Side-chain replacements in a minibinder against BrxF

The target was the bacterial BREX-3 system P-loop-containing protein BrxF.

Target sequence: MKLLSTLIKSFNVNMDLLKKITIPIIFCSLEPRLIKLIDECKYQKLSLNLELSKTLLKKEIHNRTQFVTDEVMEIVNSKHGPIFLIDYEMLFDPRYQIDVIKLFCELSRKTQIIVKWCGTFEDNHLIFATPDYSDYHSYNINNYQIICVN

Starting binder sequence: MSREEFKKYSVRTKKVFFELMYEQMPKESRENLREQIKEAGISKEDYKTLAEELSKDPKYKELAEELKEVAEEK

Predicted complex (target, then binder):
Amino acid sequence: MKLLSTLIKSFNVNMDLLKKITIPIIFCSLEPRLIKLIDECKYQKLSLNLELSKTLLKKEIHNRTQFVTDEVMEIVNSKHGPIFLIDYEMLFDPRYQIDVIKLFCELSRKTQIIVKWCGTFEDNHLIFATPDYSDYHSYNINNYQIICVN
Amino acid sequence: MSREEFKKYSVRTKKVFFELMYEQMPKESRENLREQIKEAGISKEDYKTLAEELSKDPKYKELAEELKEVAEEK
């Protein structure tokens, strides 16, 4: 039995969904109505690029790639309540070798997580960059337990 | 991170790197901003694209202007 994702339209997102979710919701686009719903459900914006860079600078640079996943977990777990992840492009750095969608799933085990996808979505793939760049990634959503809103 | 590695990152990630550098730079050190930008050693086209993208956010107006000037020097 394969793990299946769910692809839904933005008009199907309501407060009940946002309050009950135990797997990540990944928004491929946001509109004012969704932004308002997210705020009403008390999701806290978290900019990982900035927070992670501060933490990595405090630690010896020699170990940053081995600890990046743990640092993200610590940052997210230090927040109370549901989290709206934004600004996380650092995670796609090929030096870290992180499956970013899997990381979102792991975070969602302890904290309600929604994400604004920072790349594009096409043919059931969450895409960051293009193939000619070292930080290019493509994720088949059918390999993950997530909800994609397109 | 070497210059060769940096050149291979997407423009989106290069933008994040410049934003983080700028956010973490002490205001007393802002006179060194252009030198820090030049250290990246990326193409004229990338500097120009970054300047255009960053100019869309008023928070990064100074950074965008310096990127544009570095692009014009090349």

All structures and effects described here were computed, and none was confirmed by experiment.

1. L20I replaced a leucine in the binder's second helix that lay against target residues L50 and S53. The predicted effect was positive, and this design became the reference, the best so far and the basis for further replacements. I20 kept the contact with S53 but no longer rested on L50. Isoleucine is just as nonpolar but branches closer to the backbone, which may have suited this helical surface, although the contacts alone did not explain the gain.

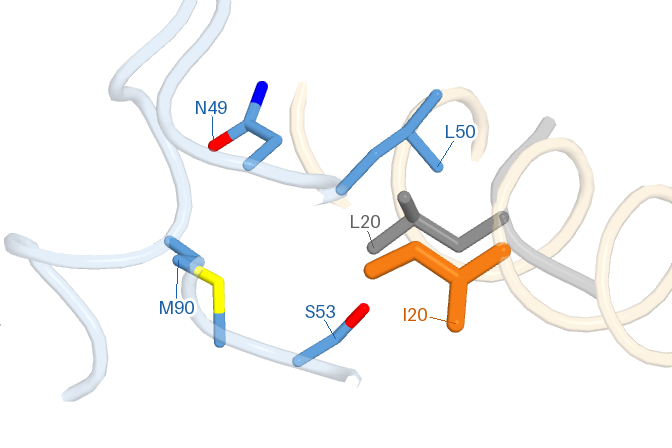
L20I beside target N49, L50, S53 and M90, with the old side chain in gray, the new one in orange and target residues in blue. Dashes in these pictures mark polar contacts in a single prediction; some don't hold up in repeat predictions, and the text doesn't count them.

2. K8M + Y9N altered the end of the binder's first helix and the loop after it. K8 had hydrogen-bonded through its backbone to target S134, while Y9 had hydrogen-bonded to target D93 and R95 and leaned on D93 and D135. The design scored far below the reference and was dropped. It could not be placed on the target with confidence. Methionine offers the same backbone groups as lysine, so the short reach of asparagine was a plausible cause, but the two effects were not separated.

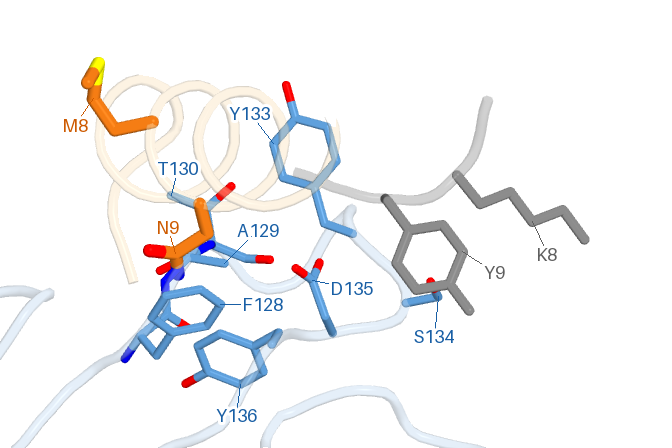
K8M + Y9N laid onto the reference pose, near target Y133, S134 and D135.

3. Y9R changed only the loop tyrosine, the partner of target D93, R95 and D135. The result was a predicted loss, so Y9 stayed. R9 formed a salt bridge with target D93, hydrogen-bonded to S134 and touched P94 and D135, but it also brought positive charge close to R95. That repulsion, together with removal of the aromatic ring, probably outweighed the new bonds. A neutral hydroxyl can sit between an acid and a base without repelling either.

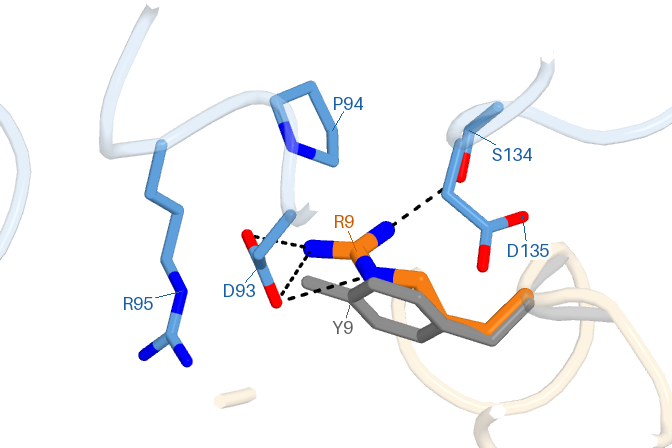
Y9R among target D93, P94, R95, S134 and D135.

4. V16R + Q24M changed the second helix, where V16 had rested against target N49 and E89 and Q24 had hydrogen-bonded to target S53. The predicted effect was strongly negative, and neither replacement was kept. R16 made salt bridges with target D87 and E89, and M24 lay against target K54 with no bond to S53. Elsewhere, binder Y9 lost its hydrogen bond to target R95 and its contact with D135. Accommodating the longer arginine may have shifted the binder, though the missing glutamine bond could also have mattered.

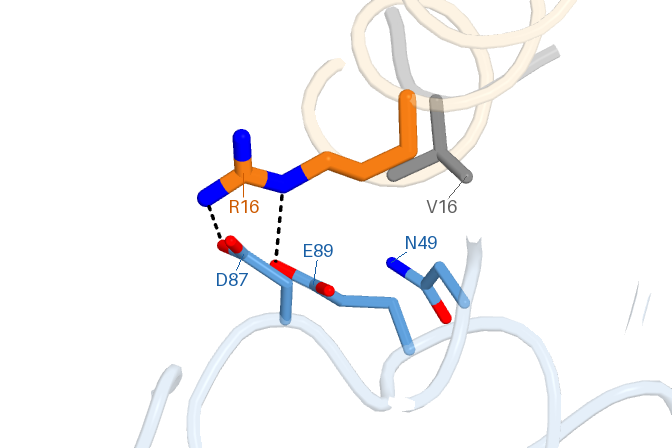
V16R with target N49, D87 and E89.

5. S10G + R12E affected the loop and the beginning of the second helix. S10 had touched target Y133 and hydrogen-bonded to D135 through both backbone and side chain. R12 had lain against target E89, C118 and F128, with a salt bridge to E89 and a hydrogen bond to the C118 backbone. A large predicted loss left the reference unchanged, and no reliable binding arrangement emerged. Glycine removed the hydroxyl and probably loosened the loop, while glutamate may have been repelled by E89.

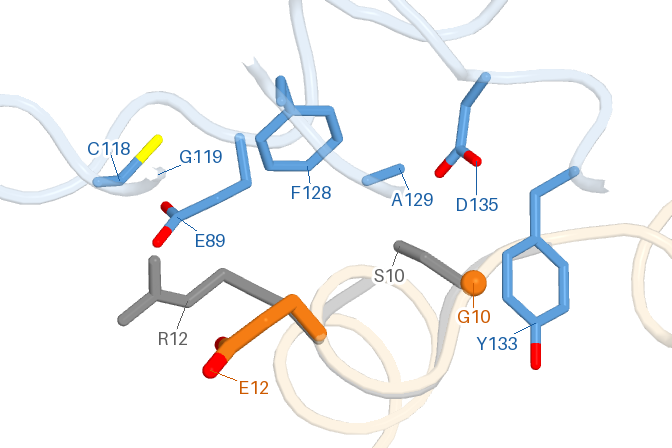
S10G + R12E with target E89, C118, F128, Y133 and D135.

6. Y9T + R12K replaced the tyrosine facing target D93, R95 and D135 and the arginine facing target E89, C118 and F128. This pair scored far below the reference and was set aside. The binder's position was too uncertain for contacts to be assigned. Lysine preserved the positive charge, whereas threonine held its hydroxyl much nearer the backbone than tyrosine had. Lost reach at position 9 was therefore a reasonable suspect, though it was not tested alone.

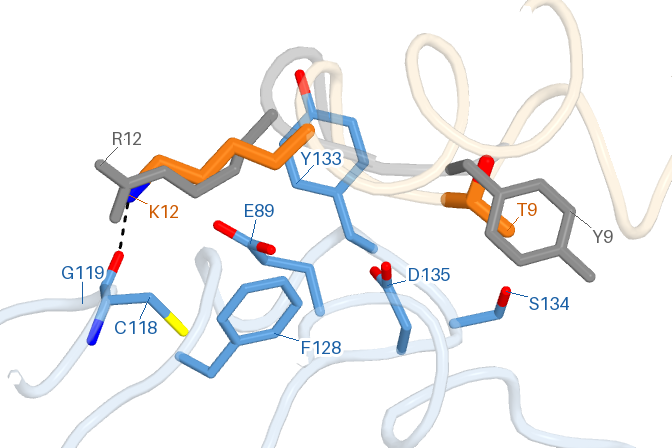
Y9T + R12K near target E89, C118, F128, S134 and D135.

7. F6K + Y9L replaced a first-helix phenylalanine that had no persistent target contact, along with the tyrosine bonded to target D93 and R95. The predicted loss was large, and both replacements were discarded. K6 also stayed clear of the target. L9 touched target P94 and D135, and binder M1 gained a contact with target R95. Nonpolar contact apparently could not stand in for the tyrosine's hydrogen bonds, although lysine might also have disturbed the binder's own packing.

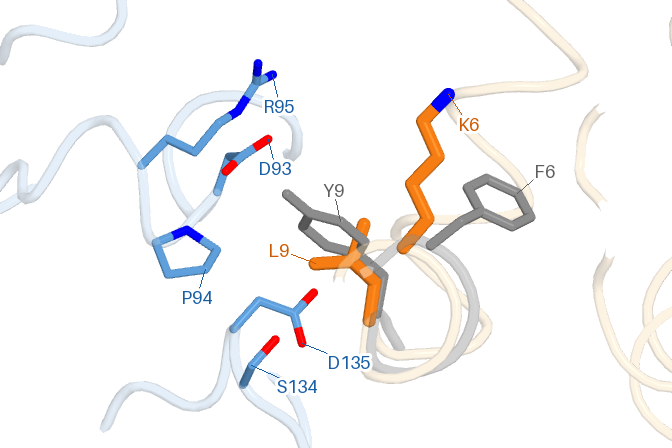
F6K + Y9L with target D93, P94, R95, S134 and D135.

8. M1Y + Q24Y put tyrosines at the binder's N terminus, where M1 had only grazed target R95, and in the second helix, where Q24 had hydrogen-bonded to target S53. The predicted effect was strongly negative, and the reference stood. The prediction gave no dependable placement for the binder. A bulky ring may have fitted poorly in the glutamine's place and sacrificed the bond to S53, but a contribution from position 1 could not be excluded.

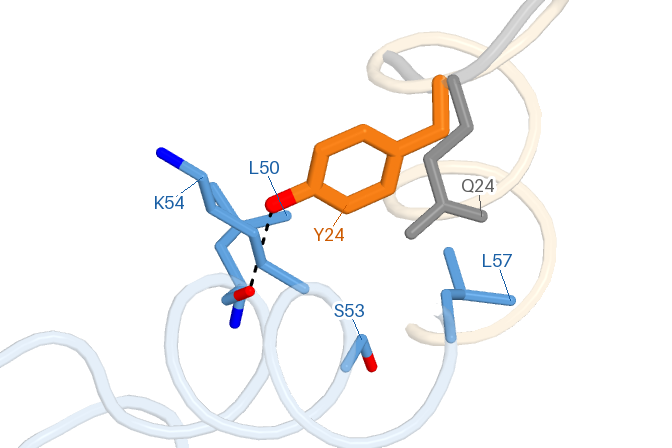
Q24Y beside target L50, S53, K54 and L57.

9. R12P + Q36Y replaced the arginine that had engaged target E89, C118 and F128, and a third-helix glutamine with no lasting target contact. The design scored above the reference and took its place, carrying both replacements forward with L20I. P12 retained only the contact with F128, and Y36 made no regular contact with the target. The salt bridge to E89 was thus dispensable in this design. Proline often suits the first turn of a helix and sits well against aromatic rings, while Y36 might have acted within the binder; neither could be credited alone.

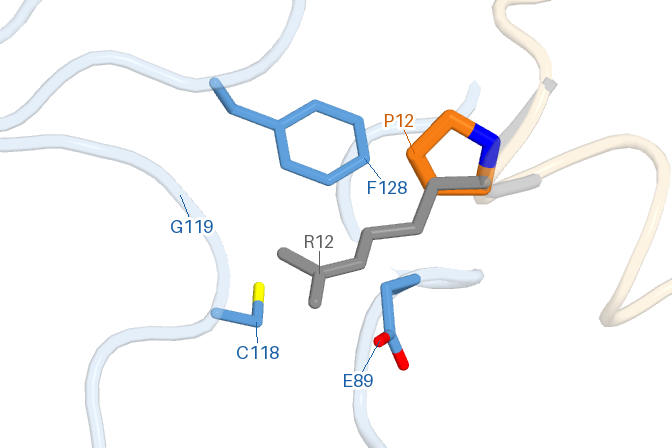
R12P with target E89, C118, G119 and F128.

10. S10M exchanged the loop serine, which had touched target Y133 and hydrogen-bonded to D135, for a longer, nonpolar residue. This single replacement brought a large predicted loss against the new reference and was rejected. No trustworthy complex was obtained. Methionine lacks a hydroxyl to offer the aspartate and needs more room, which suggested that the site depended on a small hydrogen-bond donor.

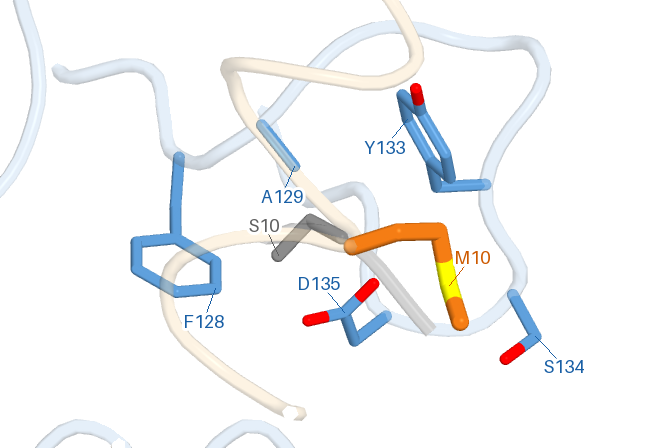
S10M superimposed on the reference pose, beside target F128, A129, Y133, S134 and D135.

11. E19Q removed the charge from a second-helix glutamate that had only brushed target L50. The predicted effect was essentially neutral, and E19 was retained. Q19 made the same glancing contact, so the charge at this edge of the interface seemed to matter little.

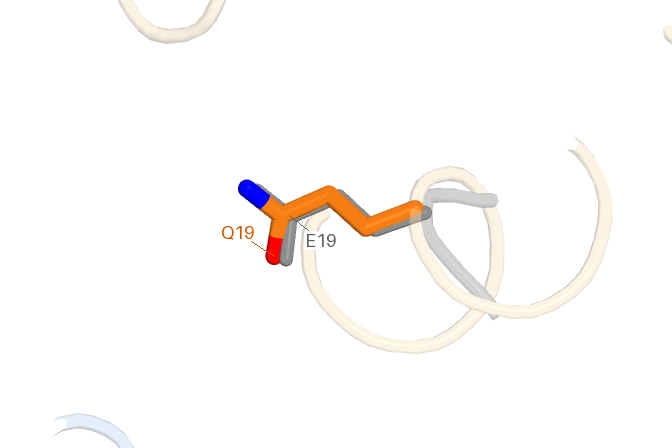
E19Q on the binder, with no target residue near enough to be drawn.

12. K74Q changed the binder's C-terminal lysine, which had no stable contact with the target. The design scored about level with the reference and was not adopted. Q74 likewise found no partner on the target, as might be expected of a chain end outside the interface.

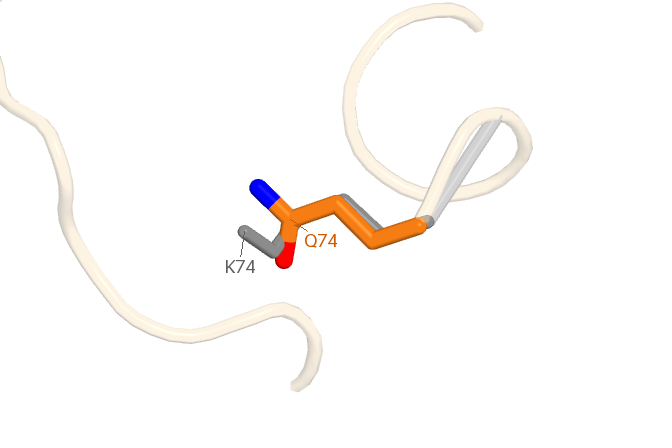
K74Q on the binder, with no target residue within drawing range.

13. Y9K + T13I replaced the tyrosine that had bonded to target D93 and R95 and, in this reference, lay against D93, P94 and D135. It also replaced a second-helix threonine hydrogen-bonded to D135. The predicted effect was negative, so the reference was kept. K9 formed a salt bridge with D93 but sat near the like charge of R95, and I13 touched target E89, F128 and D135 without the hydrogen bond. Binder Q24 gained a contact with target L57, while binder V16 lost its contact with E89. Repulsion, as inferred for Y9R, and a nonpolar group against the aspartate were both plausible costs.

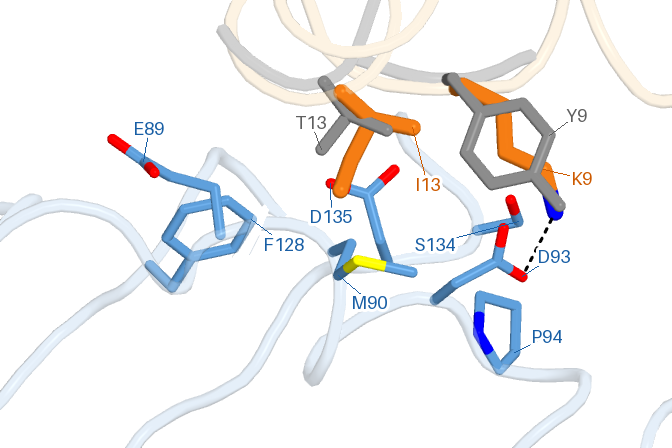
Y9K + T13I among target E89, D93, P94, F128 and D135.

14. T13V + V16G changed neighboring turns of the second helix, where T13 had hydrogen-bonded to target D135 and V16 had fitted against target N49 and E89. The design fell far below the reference and went no further. Its position on the target remained unresolved. Valine resembles threonine in shape but has no hydroxyl, and glycine both removes side-chain packing and tends to destabilize helices. Either change could have accounted for the loss.

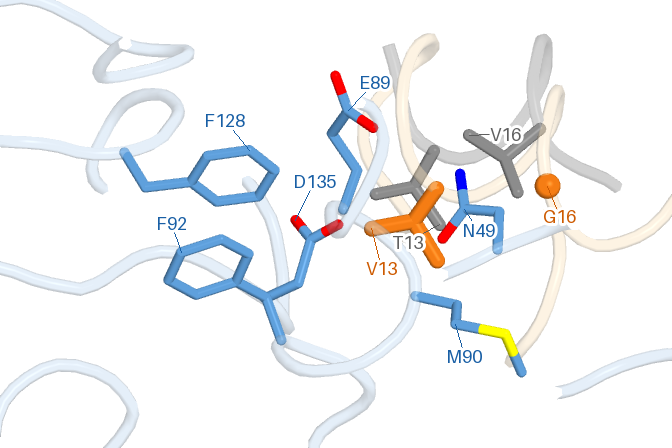
T13V + V16G with target N49, E89, M90, F128 and D135.

15. Y9E + S10I altered adjacent loop residues, which between them had contacted target D93, P94, R95, Y133 and D135. A large predicted loss followed, and the pair was discarded. The modelled arrangement was too doubtful to interpret. Glutamate would have brought negative charge toward the target's aspartates, and isoleucine would have put branched, nonpolar bulk where the serine hydroxyl had been, so both may have contributed.

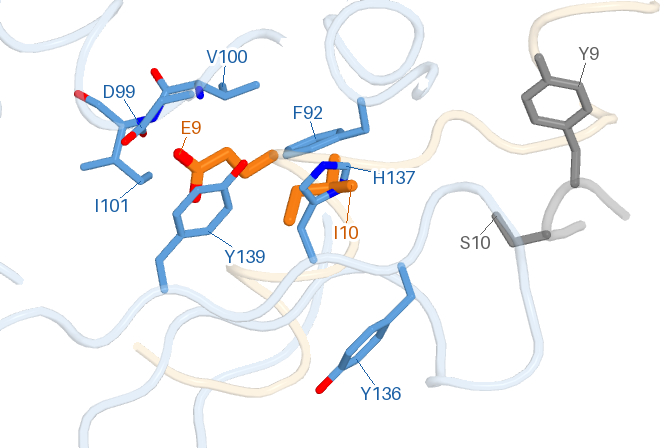
Y9E + S10I laid onto the reference pose, with target F92, D99, V100, I101, Y136, H137 and Y139.

16. F6L placed a smaller nonpolar residue in the first helix, where phenylalanine had made no sustained contact with the target. It scored below the reference, and F6 remained. L6 did not engage the target either, but binder Y9 lost its hydrogen bond to target R95. The phenylalanine may therefore have helped indirectly, by supporting the structure that positioned the loop.

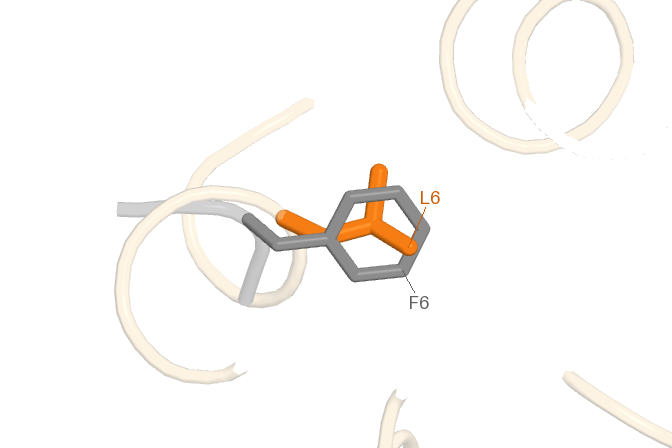
F6L on the binder, with no target residue close enough to appear.

17. S10F introduced an aromatic ring in place of the serine that had touched target Y133 and hydrogen-bonded to D135. The predicted effect was strongly negative, and the serine was kept. The binder had no convincing placement, so nothing indicated that the ring could stack on Y133. As with S10M, added bulk and the missing hydroxyl were the likely causes.

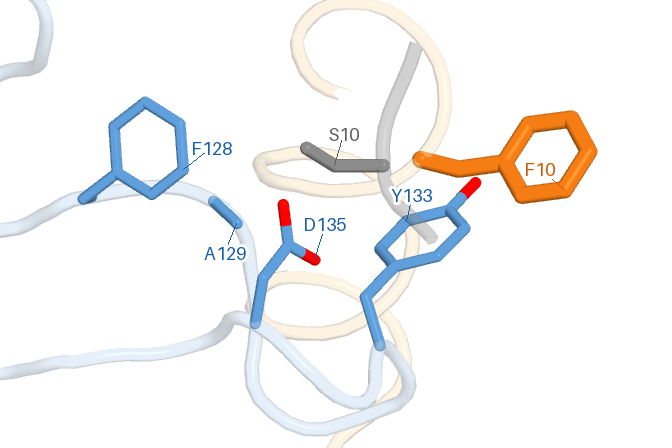
S10F superimposed on the reference pose, near target F128, A129, Y133 and D135.

The best overall was design 9, which carried R12P + L20I + Q36Y. It scored far above the starting binder, and its interface was predicted with confidence.

Final binder sequence: MSREEFKKYSVPTKKVFFEIMYEQMPKESRENLREYIKEAGISKEDYKTLAEELSKDPKYKELAEELKEVAEEK

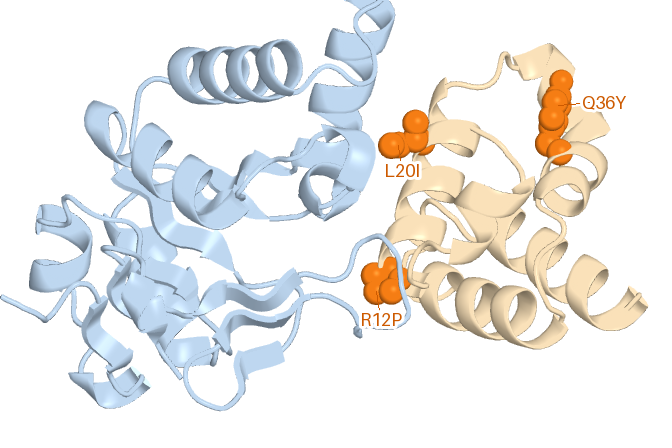
The whole final complex, with the target in pale blue, the binder in pale orange and the side chains of R12P + L20I + Q36Y as orange spheres.

The predictions favored a binder that met the target's D93 to R95 and Y133 to D135 segments with neutral hydrogen-bonding groups. Binder K8 supplied backbone bonding to target S134. Position 9 was best as tyrosine, which reached both D93 and R95 without adding charge. Position 10 favored a small serine, which shared target D135 with binder T13. Threonine appeared preferable at 13, although it was only ever replaced alongside another residue.

Along the second helix, the favored design set compact nonpolar side chains against the target: P12 on F128, V16 on N49 and E89, and I20 on S53. Farther along, binder E23 lay against target L50, and binder Q24 hydrogen-bonded to target S53. Away from direct contact, phenylalanine was preferred to leucine at binder position 6, whereas positions 19 and 74 tolerated glutamine.

The predictions disfavored bulky nonpolar residues at binder position 10, positive charge at position 9 near target R95, and the paired replacements that removed binder T13, V16 or Q24. Every design that gained a salt bridge still scored below its reference, so the computed preference was for preserving the neutral hydrogen bonds and close fit around the binder's loop over pairing more charges with the target's acidic residues.